Researcher: The target is HypA, a hydrogenase maturation factor from Campylobacterales, and the binder is a nanobody.

Target: MHELAIVQDLFKLCETNAMKNNATNITRVEIQVGRLSGVEPHYLESAFDAFKQGTICNDAKLIINTQDIVVKCDECGFEGVLMENNFLCPTCGSNNLQVTAGEDLFLMRLEME

Starting nanobody: DVQLVESGGGLVQAGGSLRLSCAASGFTFGDYYMYWGRQAPGKGREWVSFINRSGGSTAYASSVKGRFTISRDNAKNTLYLQMNNLKPEDTALYYCAKMTRHGGIETADSWGQGTQVTVSS

Where is the site?

Modeller: It spans the target's strand from Leu105 to Leu110, the loop residue Asp104, nearby strands, and a helix bearing Ile6, Asp9, Leu10 and Leu13. Numbering is sequential along each chain, with no antibody scheme. All structures and outcomes here are computed predictions, not laboratory measurements.

Researcher: How does binding shift, if at all, with p.Glu106Met in the binder's CDR3?

Modeller: It is predicted to shift upward, making this the current lead. Glutamate puts a negative charge beside target Asp104. Methionine rests against that residue instead, keeping the contact with target Phe106 and the backbone hydrogen bonds to target Leu105 and Leu107. Relief from repulsion probably outweighs the loss of binder Arg53's salt bridge to the same aspartate.

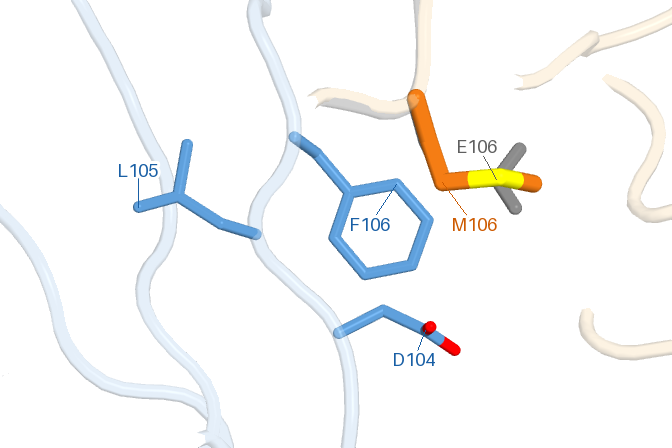
The p.Glu106Met swap, with the old side chain gray, the new one orange, and target Asp104, Leu105 and Phe106 blue. The close-ups each come from a single predicted structure, whose polar contacts are dashed; the description keeps to bonds found in a majority of the models.

Researcher: Should I expect p.Gly56Tyr in CDR2 to boost binding?

Modeller: Yes, a large boost is predicted, and the swap is carried forward. Glycine only grazes target Val70 and Glu79, whereas tyrosine lies against both and Gly80, apparently covering unused surface. Binder Tyr33 also gains a hydrogen bond to target Gln67.

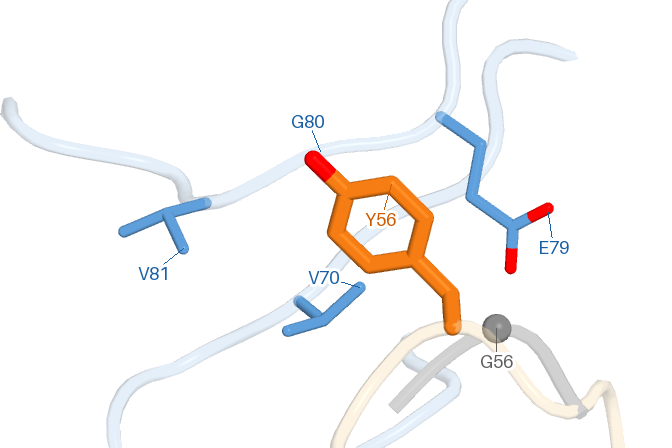
The p.Gly56Tyr swap with target Val70, Glu79, Gly80 and Val81.

Researcher: Tighter or looser after p.His102Tyr in CDR3?

Modeller: Looser, by prediction, so histidine stays. It touches Leu13 on the target helix, and tyrosine adds Asp9 and Lys12 there. Binder Tyr33 loses its bond to target Gln67, but the contacts don't clearly explain the decline.

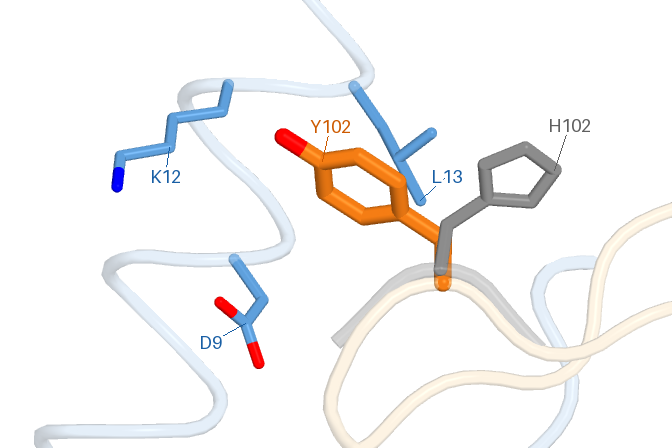
The p.His102Tyr swap with target Asp9, Lys12 and Leu13.

Researcher: Good or bad for binding: p.His102Trp?

Modeller: Neither, as modelled, and the current lead stands. Tryptophan also extends the contact from target Leu13 to Asp9 and Lys12, so covering more of this patch seems insufficient in itself.

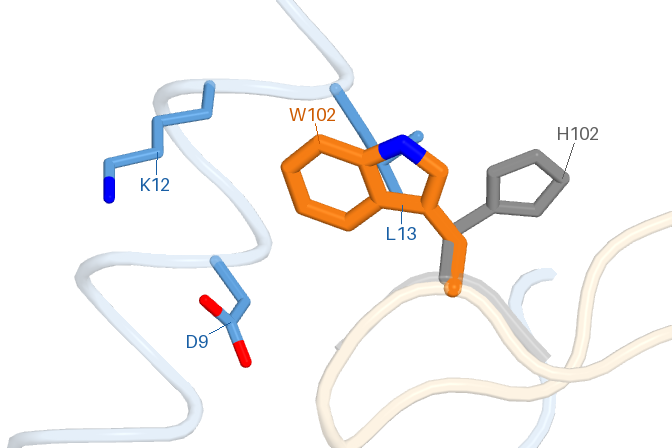
The p.His102Trp swap with target Asp9, Lys12 and Leu13.

Researcher: Does binding shift with p.Arg101Leu in CDR3?

Modeller: It shifts sharply downward in the prediction. Arginine forms a salt bridge with target Asp104, while the shorter, uncharged leucine finds no lasting partner. Losing that charge pair is the likely cost.

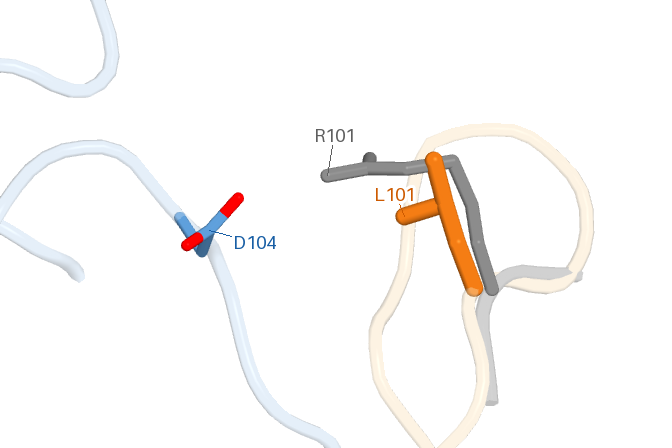
The p.Arg101Leu swap with target Asp104.

Researcher: Is a boost likely from p.Phe50Tyr in CDR2?

Modeller: No, expect a steep decline. Phenylalanine nestles against target Gln32, Phe106 and Met108, and tyrosine loses the Phe106 contact. The added hydroxyl may fit poorly on this largely nonpolar patch.

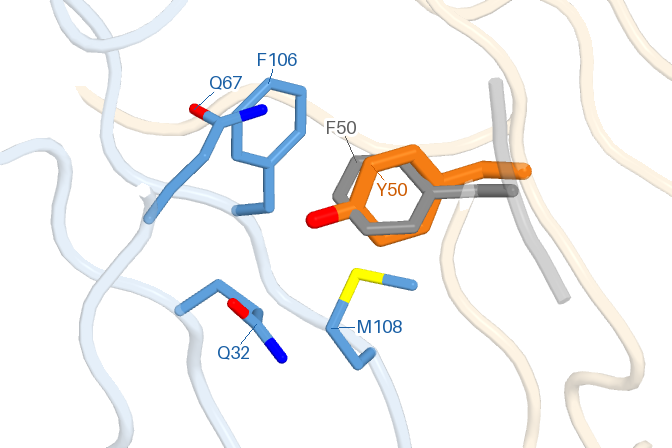
The p.Phe50Tyr swap with target Gln32, Gln67, Phe106 and Met108.

Researcher: Tighter or looser after p.Met106Tyr in CDR3?

Modeller: Much looser, as computed. Tyrosine keeps methionine's contacts, but others disappear: binder Arg101 with target Asp104, binder Ile105 with target Leu105, and binder Tyr33 with target Gln67. A rigid ring may disturb neighbours that flexible methionine accommodates.

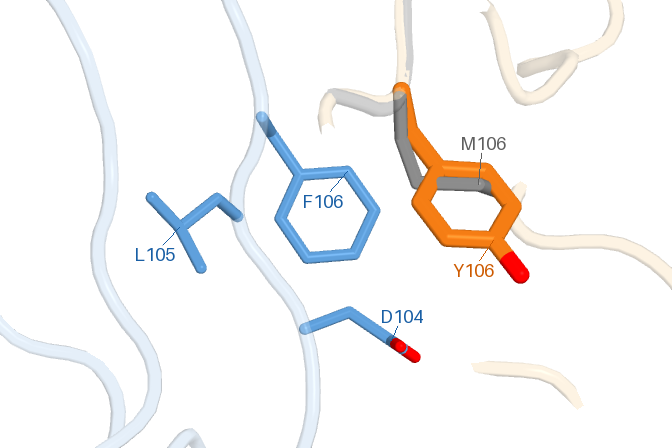
The p.Met106Tyr swap with target Asp104, Leu105 and Phe106.

Researcher: Is p.Asn52His in CDR2 good or bad for binding?

Modeller: Very bad, the prediction says. Asparagine hydrogen-bonds to the backbone of target Thr100, which histidine merely leans on. Binder Tyr56 and Ser57 gain contacts, but binder Tyr33, Tyr35 and Glu46 each lose one. The larger ring may sacrifice a well-placed bond and nudge the interface.

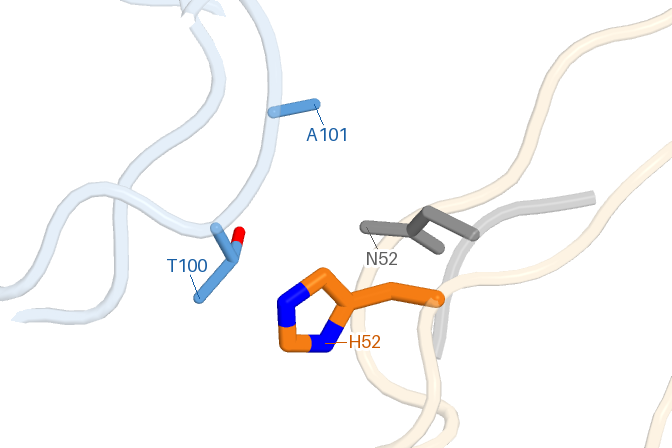
The p.Asn52His swap with target Thr100 and Ala101.

Researcher: How does binding move with p.Arg101Ile in CDR3?

Modeller: Far downward, by prediction. The modelled arrangement is too uncertain to read contacts from. Still, isoleucine, like leucine, cannot replace arginine's salt bridge to target Asp104, which suggests the charge matters.

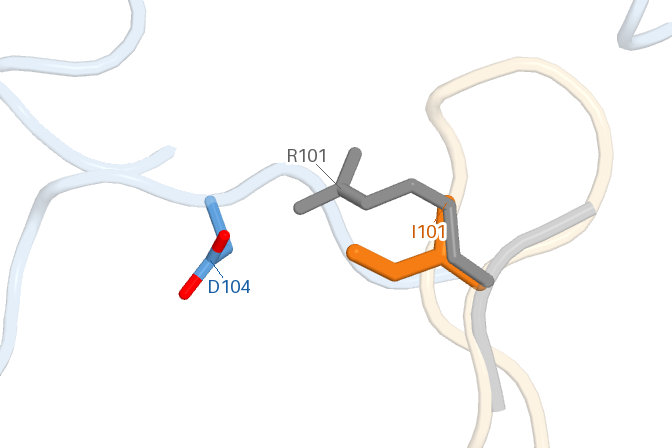
The p.Arg101Ile swap with target Asp104.

Researcher: Should I expect a boost from p.Tyr33Trp in CDR1?

Modeller: No, expect about the same binding, so tyrosine stays. Both rings touch target Phe106, and tryptophan trades the hydrogen bond with target Gln67 for packing against that residue and Ala101. The bond thus looks replaceable, and I hesitate to blame its loss for declines in other trials.

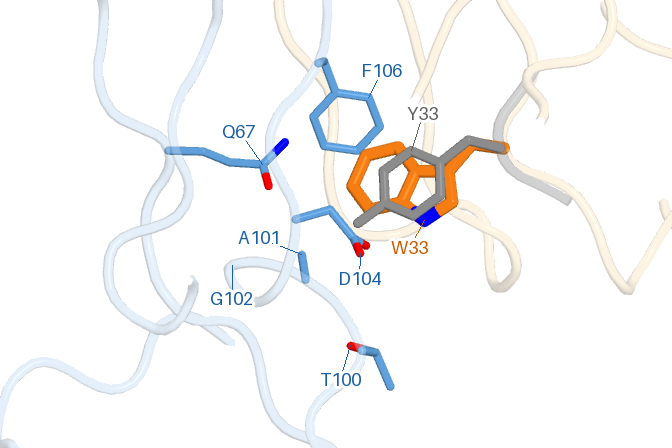
The p.Tyr33Trp swap with target Gln67, Ala101, Phe106 and their neighbours.

Researcher: Tighter or looser with p.Met106Glu, restoring the starting CDR3 residue?

Modeller: Much looser, as predicted. The backbone hydrogen bonds persist, but a negative charge again sits by target Asp104 in place of methionine's packing, and binder Tyr33 loses its bond to target Gln67. This supports the repulsion reading of the first trial.

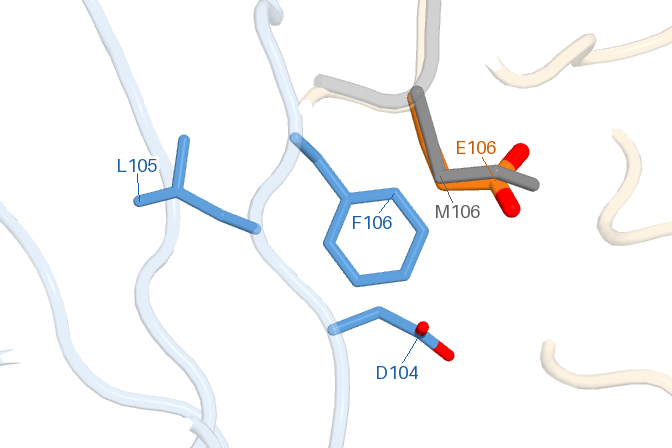
The p.Met106Glu swap with target Asp104, Leu105 and Phe106.

Researcher: Good or bad: p.Met99Tyr in CDR3?

Modeller: Very bad for predicted binding. Tyrosine keeps methionine's contact with target Phe106 and adds a hydrogen bond to the target backbone at Leu107, while binder Tyr33 gains one at target Thr100. However, binder Tyr35 loses both its hydrogen bond and its packing with target Met108. The extra bulk may displace something more valuable than it adds.

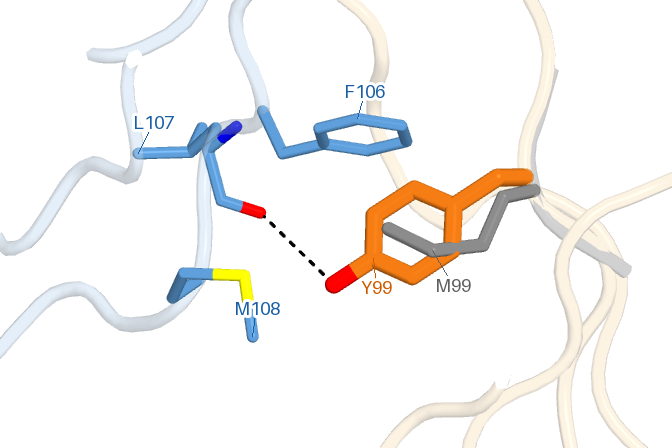
The p.Met99Tyr swap with target Phe106, Leu107 and Met108.

Researcher: Which way, if any, does p.Phe50Trp in CDR2 shift binding?

Modeller: Steeply downward, as modelled. Tryptophan still touches target Phe106 and Met108, exchanges packing for a hydrogen bond at target Gln32, and reaches target Gln67, which loses its bond to binder Tyr33. Together with the tyrosine result, this suggests a space sized for phenylalanine's smaller, nonpolar ring.

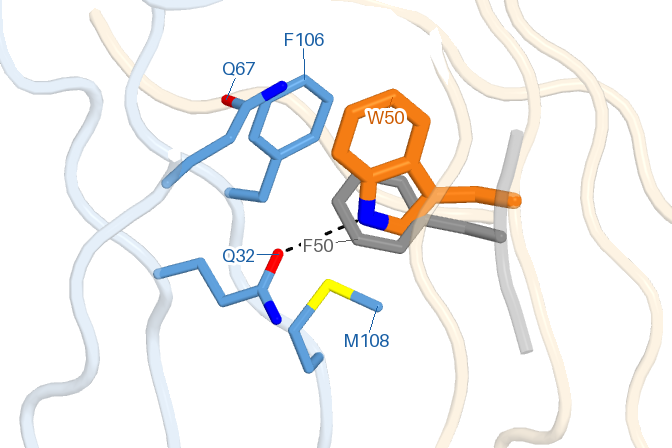
The p.Phe50Trp swap with target Gln32, Gln67, Phe106 and Met108.

Researcher: Should p.Thr107Tyr in CDR3 boost binding?

Modeller: No, expect a large decline. Threonine just brushes target Leu13 and Leu107, while tyrosine presses against both, and binder Tyr33's bond to target Gln67 disappears. The ring may be too bulky, though the contacts alone don't show that.

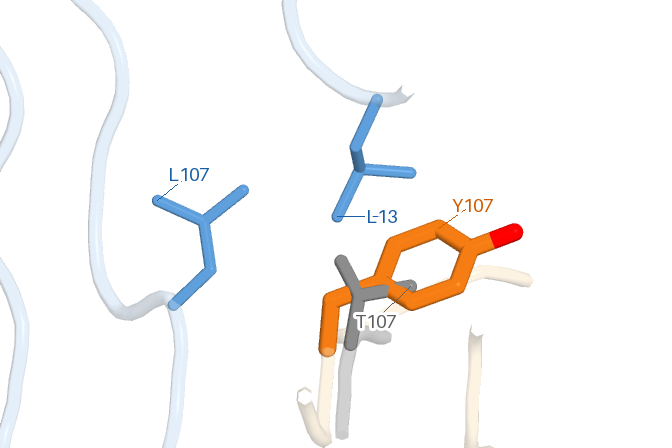
The p.Thr107Tyr swap with target Leu13 and Leu107.

Researcher: Tighter or looser after p.Thr107Ile?

Modeller: Tighter, by prediction, and this becomes the current lead. Isoleucine settles against target Leu13 and Leu107, which threonine hardly reaches, although binder His102 loses contact with that Leu13. Branched like threonine but nonpolar, isoleucine plausibly suits the two leucines without a ring's bulk.

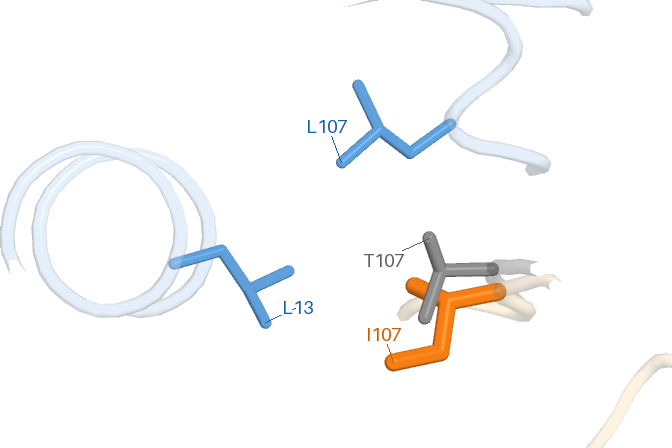
The p.Thr107Ile swap with target Leu13 and Leu107.

Researcher: Good or bad for binding: p.Ile107Asp?

Modeller: Bad, as computed, so isoleucine stays. Aspartate touches the same leucines, binder His102 regains target Leu13, and binder Ile105 picks up target Phe106. Those gains probably cannot repay the cost of holding a charge against nonpolar side chains.

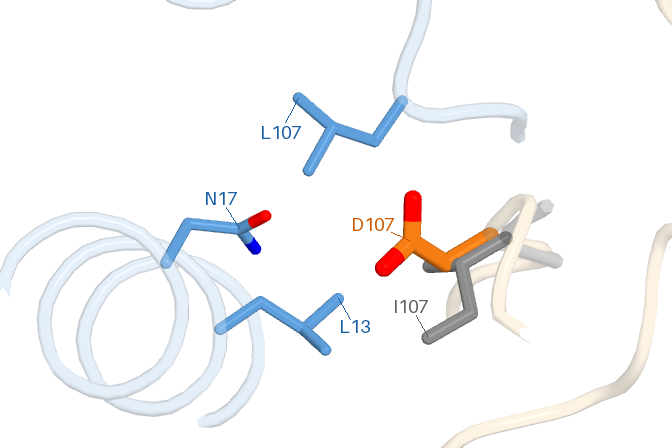
The p.Ile107Asp swap with target Leu13, Asn17 and Leu107.

Researcher: How does binding shift with p.Tyr56Arg in CDR2?

Modeller: It is predicted to drop sharply. Arginine makes a salt bridge with target Glu79 but gives up tyrosine's contacts with target Val70 and Gly80. Binder Tyr33 also loses target Gln67, and binder Ile105 loses target Ile6. Broad coverage seems worth more here than a charge pair.

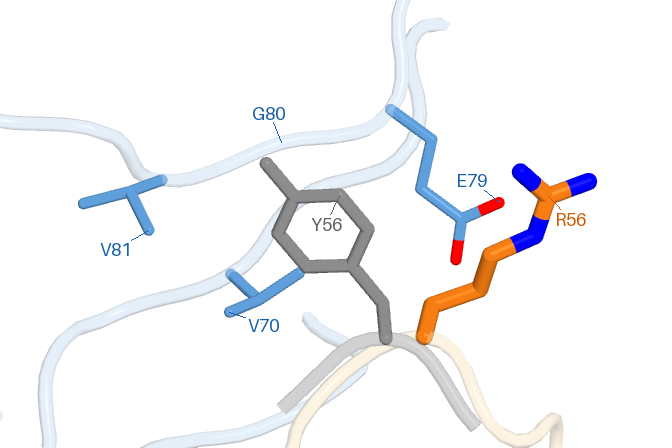
The p.Tyr56Arg swap with target Val70, Glu79, Gly80 and Val81.

Researcher: With Ile107 now in the binder, should I expect a boost from p.His102Tyr?

Modeller: No, expect no real change, and histidine is kept. It now has no stable target contact, while tyrosine reaches target Asp9, Lys12 and Leu13. The same swap is unfavorable on the earlier lead, so its effect appears to depend on its neighbours.

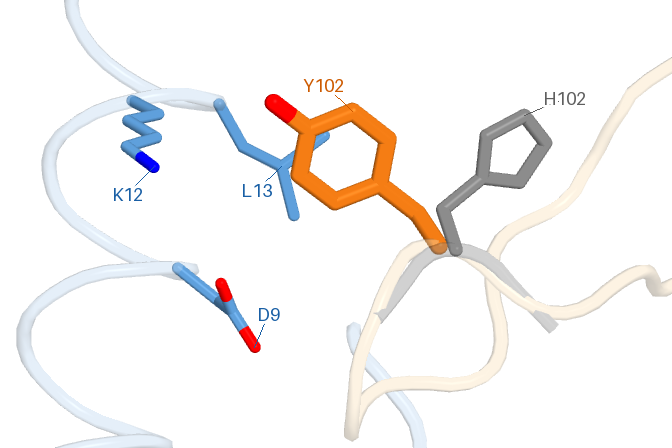
The p.His102Tyr swap with target Asp9, Lys12 and Leu13.

Researcher: Tighter or looser after p.Ala108Pro in CDR3?

Modeller: Neither, really, in the prediction, so alanine stays. It makes no consistent contact, and proline only skims target Leu107. The position probably lies too far toward the edge for this swap to matter.

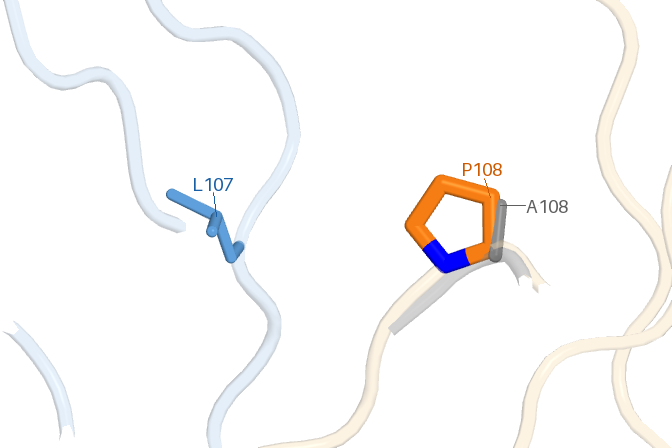
The p.Ala108Pro swap with target Leu107.

Researcher: Which design comes out best overall?

Modeller: The one carrying p.Gly56Tyr, p.Glu106Met and p.Thr107Ile. It is predicted to bind far better than the starting nanobody, with a confidently modelled interface.

Final nanobody: DVQLVESGGGLVQAGGSLRLSCAASGFTFGDYYMYWGRQAPGKGREWVSFINRSGYSTAYASSVKGRFTISRDNAKNTLYLQMNNLKPEDTALYYCAKMTRHGGIMIADSWGQGTQVTVSS

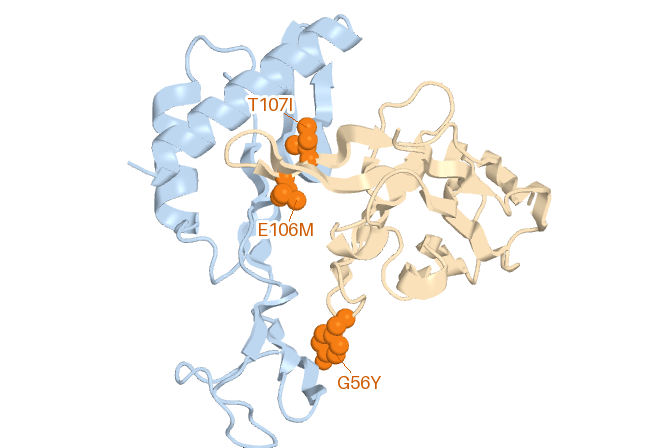
The whole final complex, with the target pale blue, the binder pale orange, and the changed side chains Tyr56, Met106 and Ile107 as orange spheres.

Researcher: What does this target want from a binder?

Modeller: The predictions favor a CDR3 that pairs its backbone with the target strand at Leu105 and Leu107, while binder Ile105 and Ile107 supply branched, nonpolar side chains between that strand and the helix. Near target Asp104, they favor a positive arginine at binder position 101 and a neutral, flexible methionine at 106.

Target Phe106 and Met108 form a patch covered by binder Tyr33, Tyr35, Trp47, Phe50 and Met99, with tryptophan also tolerated at 33. In CDR2, the predictions favor a small hydrogen-bonding asparagine at 52 and a broad aromatic ring at 56.

They argue against negative charge at binder positions 106 and 107, removing the charge at 101, trading the ring at 56 for a salt bridge, and bulkier ring-bearing residues at 50, 52, 99, 106 and 107. The swaps at 102 and 108 offer no predicted gain. Extra contacts appear to help only when the side chain suits the surface and leaves the main interactions around it intact.